# Reshaping a minibinder against a DUF642 protein

The target is a DUF642 domain-containing protein from Burkholderiales: MKLKSTLLAVALAMAAHAGATELITNGSFEAGTIVPNHSDAGSQQLLSGDSSTLAGWTVIGGSDIAWIGLGNPYSLNASDGNNFLDLTGWHDNNSTGAGVKQTIATTAGATYVLSFDIGNSINYNYGINDSLFVTAGSVVGQQVWTTVNNQASSWEHVTMTFVASGATTDVSFGGGKAVWYIGLDNVSVTAVPEPSSALMLGAGLLGMGAWLRRRRG

The starting design is a 65-residue minibinder: MELHVDGRDVYVYDVYVWVNGGEEFVAEMYVPASASDDVVQSAFDNLKEYISLFYDDVEMEMERR

Predicted structure:
Amino acid sequence: MKLKSTLLAVALAMAAHAGATELITNGSFEAGTIVPNHSDAGSQQLLSGDSSTLAGWTVIGGSDIAWIGLGNPYSLNASDGNNFLDLTGWHDNNSTGAGVKQTIATTAGATYVLSFDIGNSINYNYGINDSLFVTAGSVVGQQVWTTVNNQASSWEHVTMTFVASGATTDVSFGGGKAVWYIGLDNVSVTAVPEPSSALMLGAGLLGMGAWLRRRRG
Amino acid sequence: MELHVDGRDVYVYDVYVWVNGGEEFVAEMYVPASASDDVVQSAFDNLKEYISLFYDDVEMEMERR
Repeated sequence: MKLKSTLLAVALAMAAHAGATELITNGSFEAGTIVPNHSDAGSQQLLSGDSSTLAGWTVIGGSDIAWIGLGNPYSLNASDGNNFLDLTGWHDNNSTGAGVKQTIATTAGATYVLSFDIGNSINYNYGINDSLFVTAGSVVGQQVWTTVNNQASSWEHVTMTFVASGATTDVSFGGGKAVWYIGLDNVSVTAVPEPSSALMLGAGLLGMGAWLRRRRG
Repeated sequence: MELHVDGRDVYVYDVYVWVNGGEEFVAEMYVPASASDDVVQSAFDNLKEYISLFYDDVEMEMERR
């Protein structure tokens, strides 16, 4: 009996997810094949302006990033699939904003859920804090964290809502000034169903209809 | 709008932003509660630099929530 209830709860959660339309293309960075071009195994440098290597994404911010797969030397494995992005890239310079963007179709005034995973792989630091910047519609967010000495990496799941300002929205991720990993994976955008808007509108219209019938009657 | 980060003691700063000579919005800056004033100022400056990639005439003020 308890097992049936647990299975039902899991099935309902899975069905709710299955009903949402994913607006992000290639949010887990799995499309295509990493072509290693540096000494680190399983990693590919991507240069600012590249709009063809990561399907759906354009590399932005004036510095490079790294597309990282299995076998990387940083003890961080992708949180989803095999691949993820390191927004500090290979040059670890003072450029803020090296990252990616994707333009998605939206409806002005509509609310969306944006979610993604932030990866940390920090064994040593030079006394700086890392930042991940995110921009989507009404939202500009900055996540700052302090380095964690000698700890293997972890992923933190971030969820936020935004309101679209137009028929398209640029969803952008940028890394701050860092020598170490700023990991990004598992990016998703789905529309927020208006949980009671249609019901509230329908109830209002039904209430008005009943009130009007009484006046006639 | 809220940015949710599980499991960390953070302060949230509301960052009031004015861009393009008149448009305005509020950004959110999540900073470890242990951060020094210098770290907070550096994060604020870095956020301005980031926003300036997308907008002109950026002015900002922060207020801890």

The site consists mostly of β-strands. The binder's first strand rests L3 against target V158 and M160, and R8, in the following loop, forms a salt bridge with target E156. Its third strand reaches target V140 and W145, while its helix lays L47 and Y50 on target F133. Throughout, residues numbered up to 65 are the binder's, and higher numbers are the target's.

Nothing here is assayed; every structure and effect on binding is a model's prediction. Each variant is made from, and compared with, the best so far, called the working design.

## E2W, R8W, A27E and F54Q

With these replacements, predicted binding goes down sharply. The variant cannot be placed reliably, so its contacts are unknown. Tryptophan cannot reproduce R8's salt bridge to target E156, and E27 may bring a charge near nonpolar target V140, but neither effect is isolated.

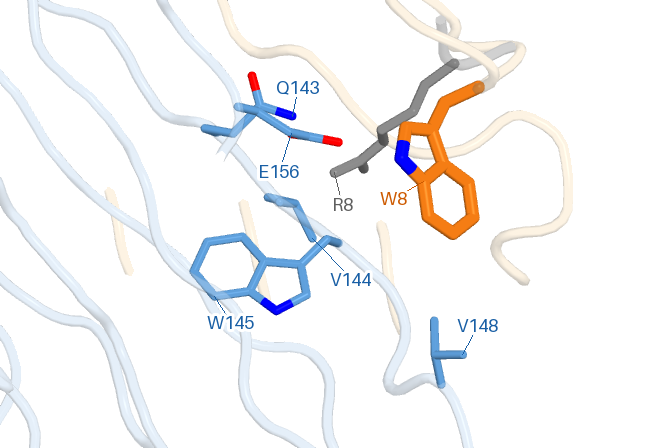
R8W overlaid on the earlier pose near target V144, W145 and E156, with the old side chain gray, the new one orange and target residues blue. Only one of the repeated predictions is pictured each time, with dashes for its possible hydrogen bonds; the text goes by what most predictions agree on, which may be fewer bonds.

## R8Q, A43W, E49A and I51D

This variant is predicted to be far looser than the working design, and its position on the target is uncertain. Residue 8 again loses its charge, while the helix gains bulk at 43 and an acid in place of isoleucine at 51. Any of these could contribute.

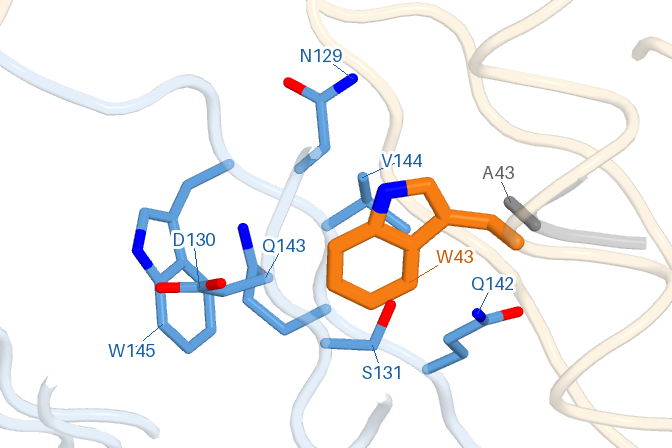
A43W overlaid on the earlier pose near target N129, Q142 and V144.

## L3M, Y30N, N46D and Y50F

Once these replacements are introduced, the modelled interaction strengthens. Where Y30 only grazed the target, N30 forms backbone hydrogen bonds with Q142 and V144, suggesting that a smaller side chain lets the third strand settle closer. M3 keeps target M160 and exchanges V158 for V134 and G141. F50 retains target G97 and F133 and adds T135, while D46 makes only light contact. The credit cannot be divided, and all four enter the working design.

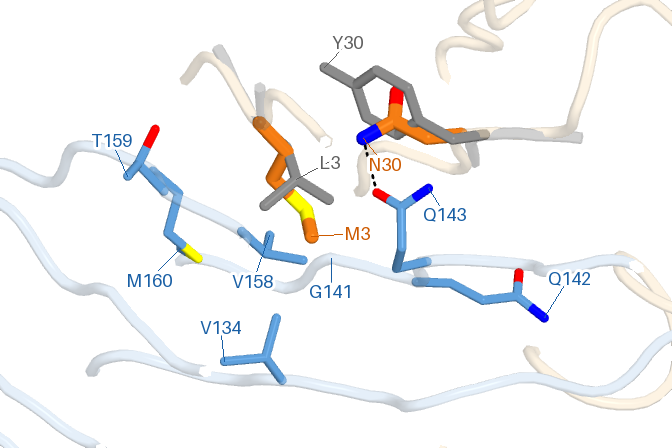
L3M and Y30N with target V134, G141, Q142 and M160.

## H4T

With H4T, predicted binding stays about where it is. Either residue in this first-strand position hydrogen bonds to target T159 through the backbone, which may explain why the side chain matters little. The working design keeps H4.

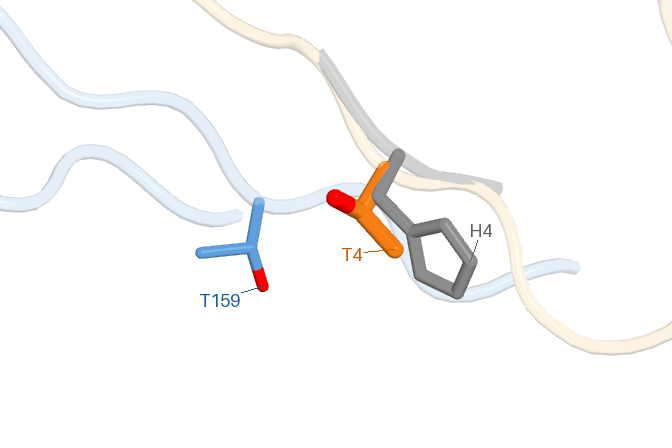
H4T beside target T159.

## E28D, L47A, E49W and L53I

This combination is expected to bind much more loosely than the working design. A47 loses most of leucine's packing against target F133 and Q142. W49 contacts target S95 and T96 but forfeits the salt bridge to K177. D28 preserves its backbone bonds and I53 meets target G97, so the losses at 47 and 49 are plausible, though unproven, causes.

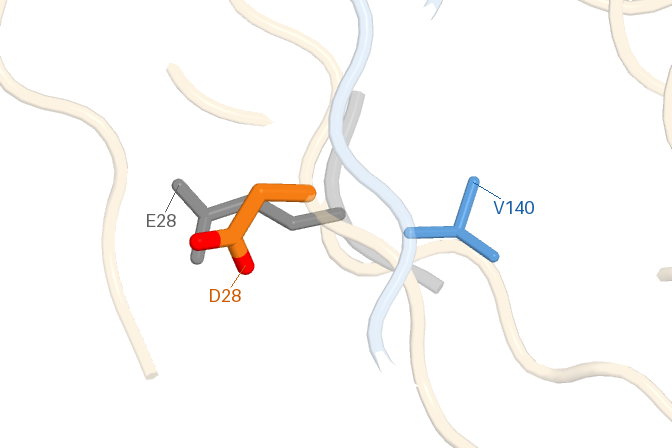
E28D beside target V140.

## E2D, E28A, A43P and F50Y

Once these four are in place, the computed interaction weakens. The contacts offer little explanation: positions 2, 28 and 43 keep their partners, and Y50 hydrogen bonds to target T135 where phenylalanine packed against it. Proline may strain the helix, or the tyrosine hydroxyl may be costly to bury.

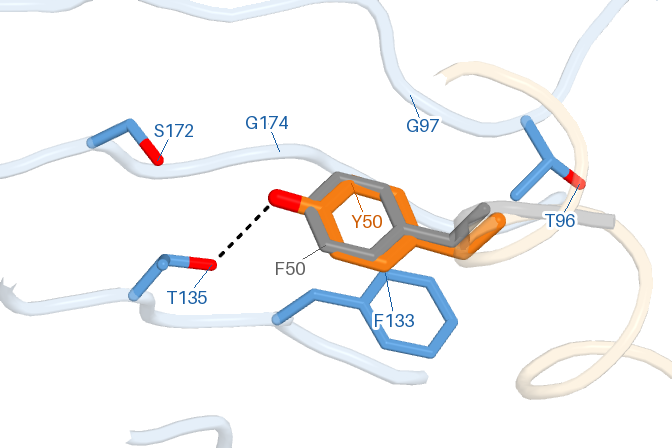
F50Y among target T96, G97, F133 and T135.

## E28L

With E28L, predicted binding goes up substantially. This third-strand residue makes the same backbone bonds to target V140 and Q142 as before, so its own contacts do not explain the gain. Elsewhere, E2 gains a hydrogen bond to target T161, M3 shifts from target V134 to Q142 and V158, and M1 leaves target M160. The binder may be seating itself differently. L28 joins the working design.

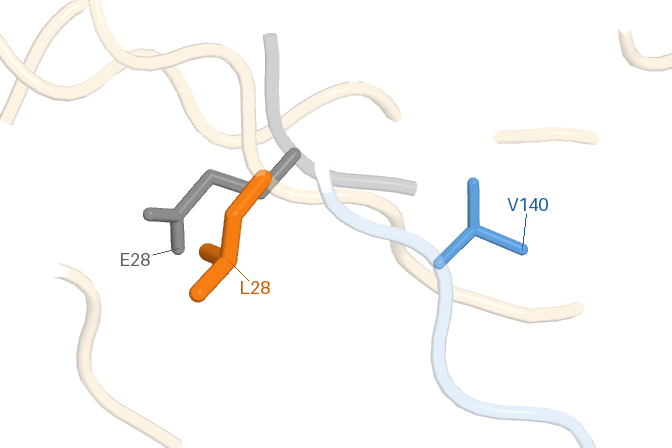
E28L beside target V140.

## V10Q, V39I, S42D and I51L

This variant is predicted to be tighter than the working design. On the helix, the larger I39 keeps target N129 and also reaches T146, while L51 finds target V140, where I51 had no stable partner. Q10 and D42 make no lasting contact. The added packing may outweigh the loss of L47's contact with target Q142 and E49's salt bridge to target K177. All four are carried forward.

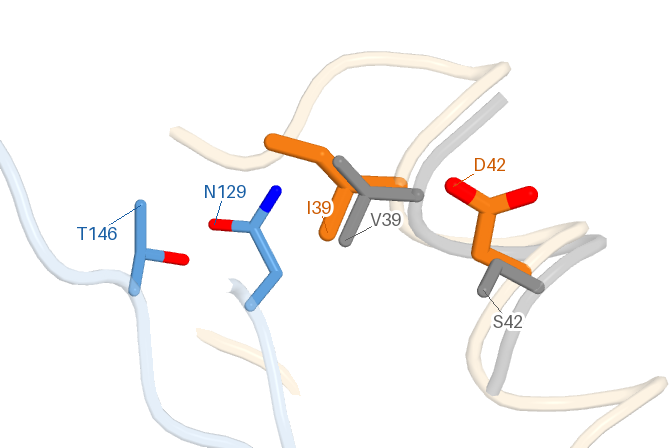
V39I and S42D with target N129 and T146.

## M3I, H4T, D6E and N30Y

Once these replacements are made, the modelled interaction weakens greatly. Of methionine's partners, I3 keeps only target M160, and positions 4 and 6 lose their backbone bonds to target T159 and H157. Y30 retains its backbone bonds but loses target Q143. H4T alone was neutral earlier, which points toward the other replacements or their combination.

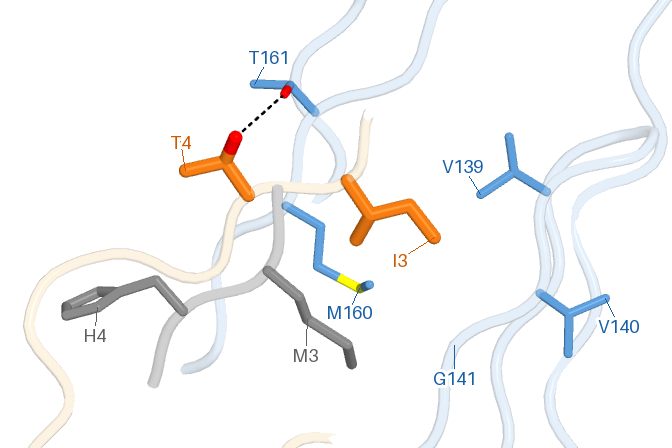
M3I and H4T near target G141, M160 and T161, with the old binder overlaid on the new pose.

## R8K

With R8K, predicted binding goes down. Lysine preserves the packing and salt bridge with target E156 but loses the hydrogen bond to the backbone of target V144. New contacts elsewhere with target Q143 do not compensate. Arginine's forked guanidinium group apparently serves both partners better than a single amine can.

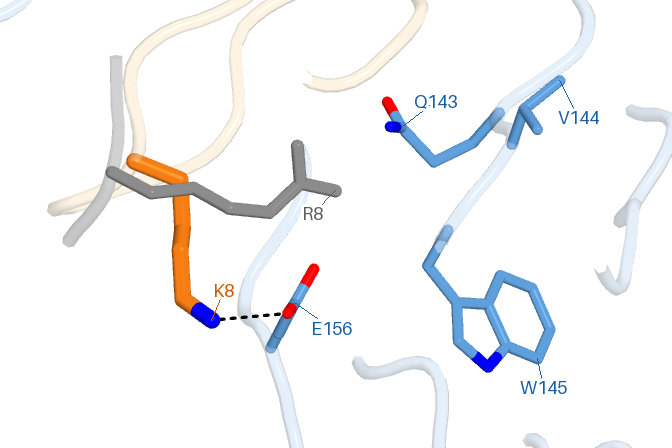
R8K near target Q143, V144 and E156.

## L28I, I39P, A43K and D46E

This set is expected to bind far more loosely than the working design. P39 loses target T146, I28 keeps its backbone bonds, and K43 reaches target N129. E46 gains target S131, F133 and G176 but trades the K177 salt bridge for a bond to that residue's backbone. The new contacts may come at the price of a helix distorted by proline or displaced by longer side chains.

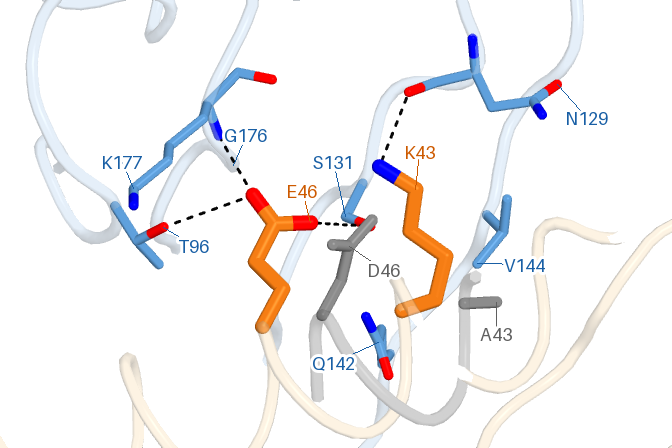
D46E and A43K with target N129, S131, V144 and K177.

## L28Y, L47H, E49V and F50P

Once these are introduced, the predicted interaction weakens severely, and no dependable bound structure emerges. L47 and F50 both covered target F133 in the working design. A polar histidine and a helix-breaking proline probably dismantle that patch, although the other replacements may contribute.

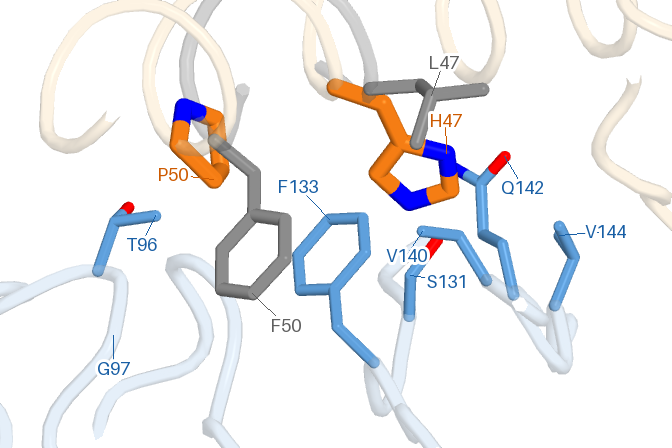
L47H and F50P overlaid on the earlier pose near target T96, G97 and F133.

## M29L

With M29L, computed binding drops steeply. Both side chains lie against target Q142 from the third strand, but A43 now loses its packing on target V144, even as E49 regains its salt bridge. These modest changes hardly account for so large a loss. Branched leucine may fit less well than flexible methionine and nudge the helix.

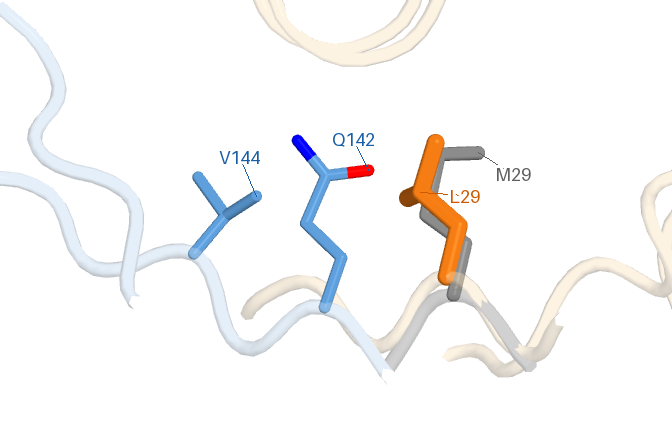
M29L beside target Q142 and V144.

## E2S, M3I, R8V and F50Y

This variant is predicted to be much looser than the working design. S2 loses the hydrogen bonds to target T161, I3 only brushes the surface that methionine covered, and V8 gives up the bonds to target E156 and V144. Y50 no longer packs against target T135. Several anchors fail together, so none can be singled out.

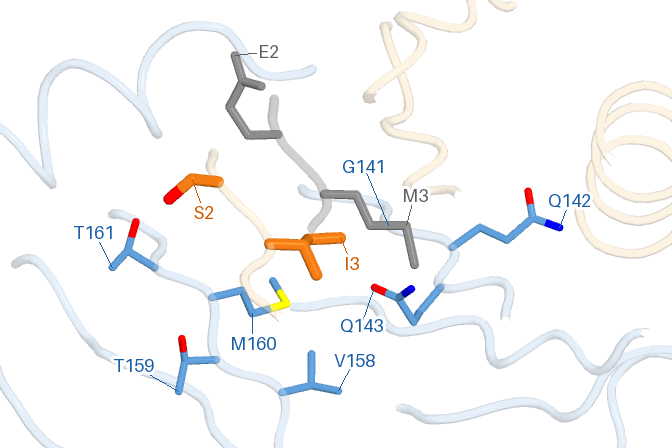
M3I and E2S with target Q142, V158, M160 and T161.

## F50L

Once F50L is introduced, the modelled interaction weakens greatly. Leucine still touches target T96 and F133 but misses G97 and T135, and neighboring L51 loses target V140. Hydrophobicity alone seems insufficient: a broad, flat ring can lie over the surface that a glycine leaves exposed.

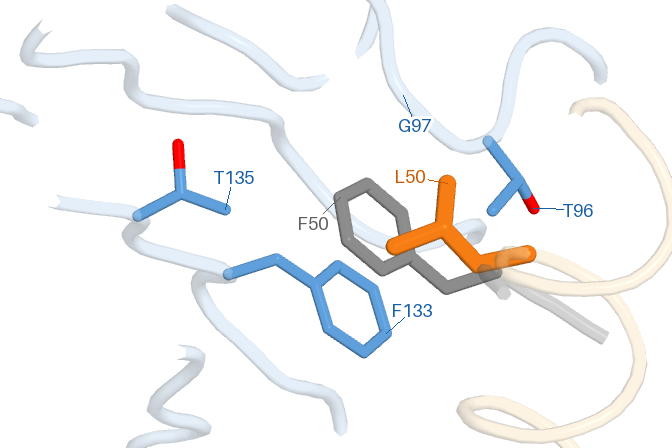
F50L among target T96, G97, F133 and T135.

## E2D, M3R, E49R and F50N

With these replacements, predicted binding falls sharply, and the variant has no trustworthy placement. R3 puts a charge where methionine met target V158 and M160, while N50 removes the ring that lay on target F133. Both are likely mismatches for nonpolar surfaces, but neither is tested alone.

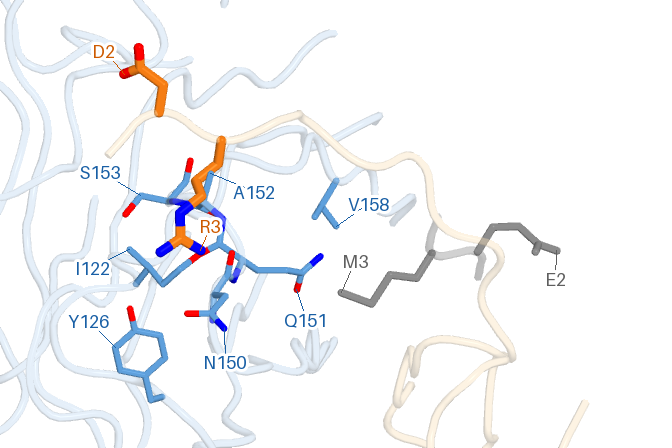
M3R and E2D overlaid on the earlier pose with target I122, Y126 and V158.

## N30Q

N30Q is expected to bind far more loosely than the working design. Glutamine keeps the backbone bonds to target Q142 and V144 and a hydrogen bond to Q143, but no longer packs against Q143. E2 also loses a bond to target T161, and D6 its packing on target H157. The extra methylene may force a less snug fit.

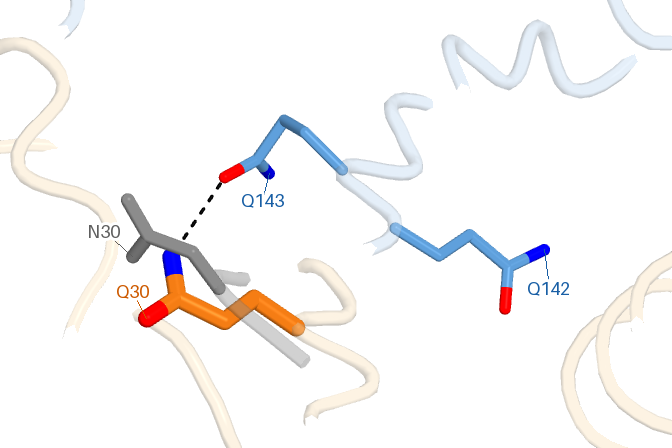
N30Q beside target Q142 and Q143.

## The final design

The best design carries L3M, V10Q, E28L, Y30N, V39I, S42D, N46D, Y50F and I51L. Its interface is modelled with confidence, and it is predicted to bind far better than the start.

Its sequence is: MEMHVDGRDQYVYDVYVWVNGGEEFVALMNVPASASDDIVQDAFDDLKEFLSLFYDDVEMEMERR

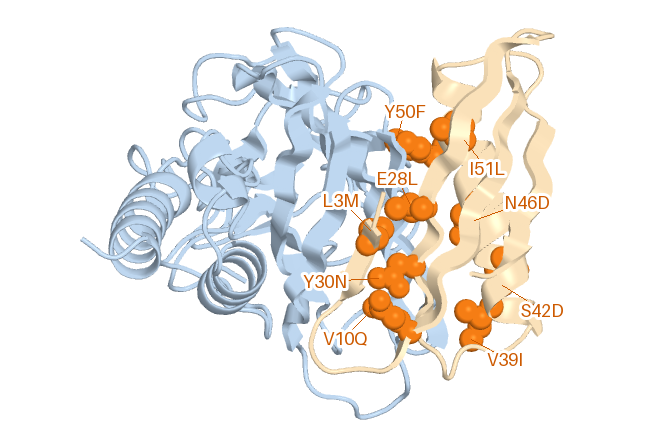
The final complex, with the target pale blue, the binder pale orange and side chains that differ from the start as orange spheres.

## What this target wants from a binder

The predictions favor backbone pairing along two target strands: binder residues 2, 4 and 6 with T161, T159 and H157, and residues 28 and 30 with V140, Q142 and V144. Side chains still matter there. Single replacements favor leucine over glutamate at 28, methionine over leucine at 29 and asparagine over glutamine at 30, whereas position 4 accepts histidine or threonine.

Around this pairing, they favor arginine at 8 to link target E156 and V144, and phenylalanine at 50 to cover target G97, F133 and T135. Grouped replacements give less direct support for flexible methionine at 3, small alanine at 43 and aliphatic side chains at 39, 47 and 51.

The predictions argue against proline in the helix, polar or charged residues on the nonpolar patches, and removing the charge at 8. Even conservative replacements at 8, 29, 30 and 50 lower predicted binding, which suggests that this site demands the exact shape of a side chain as well as its chemical class.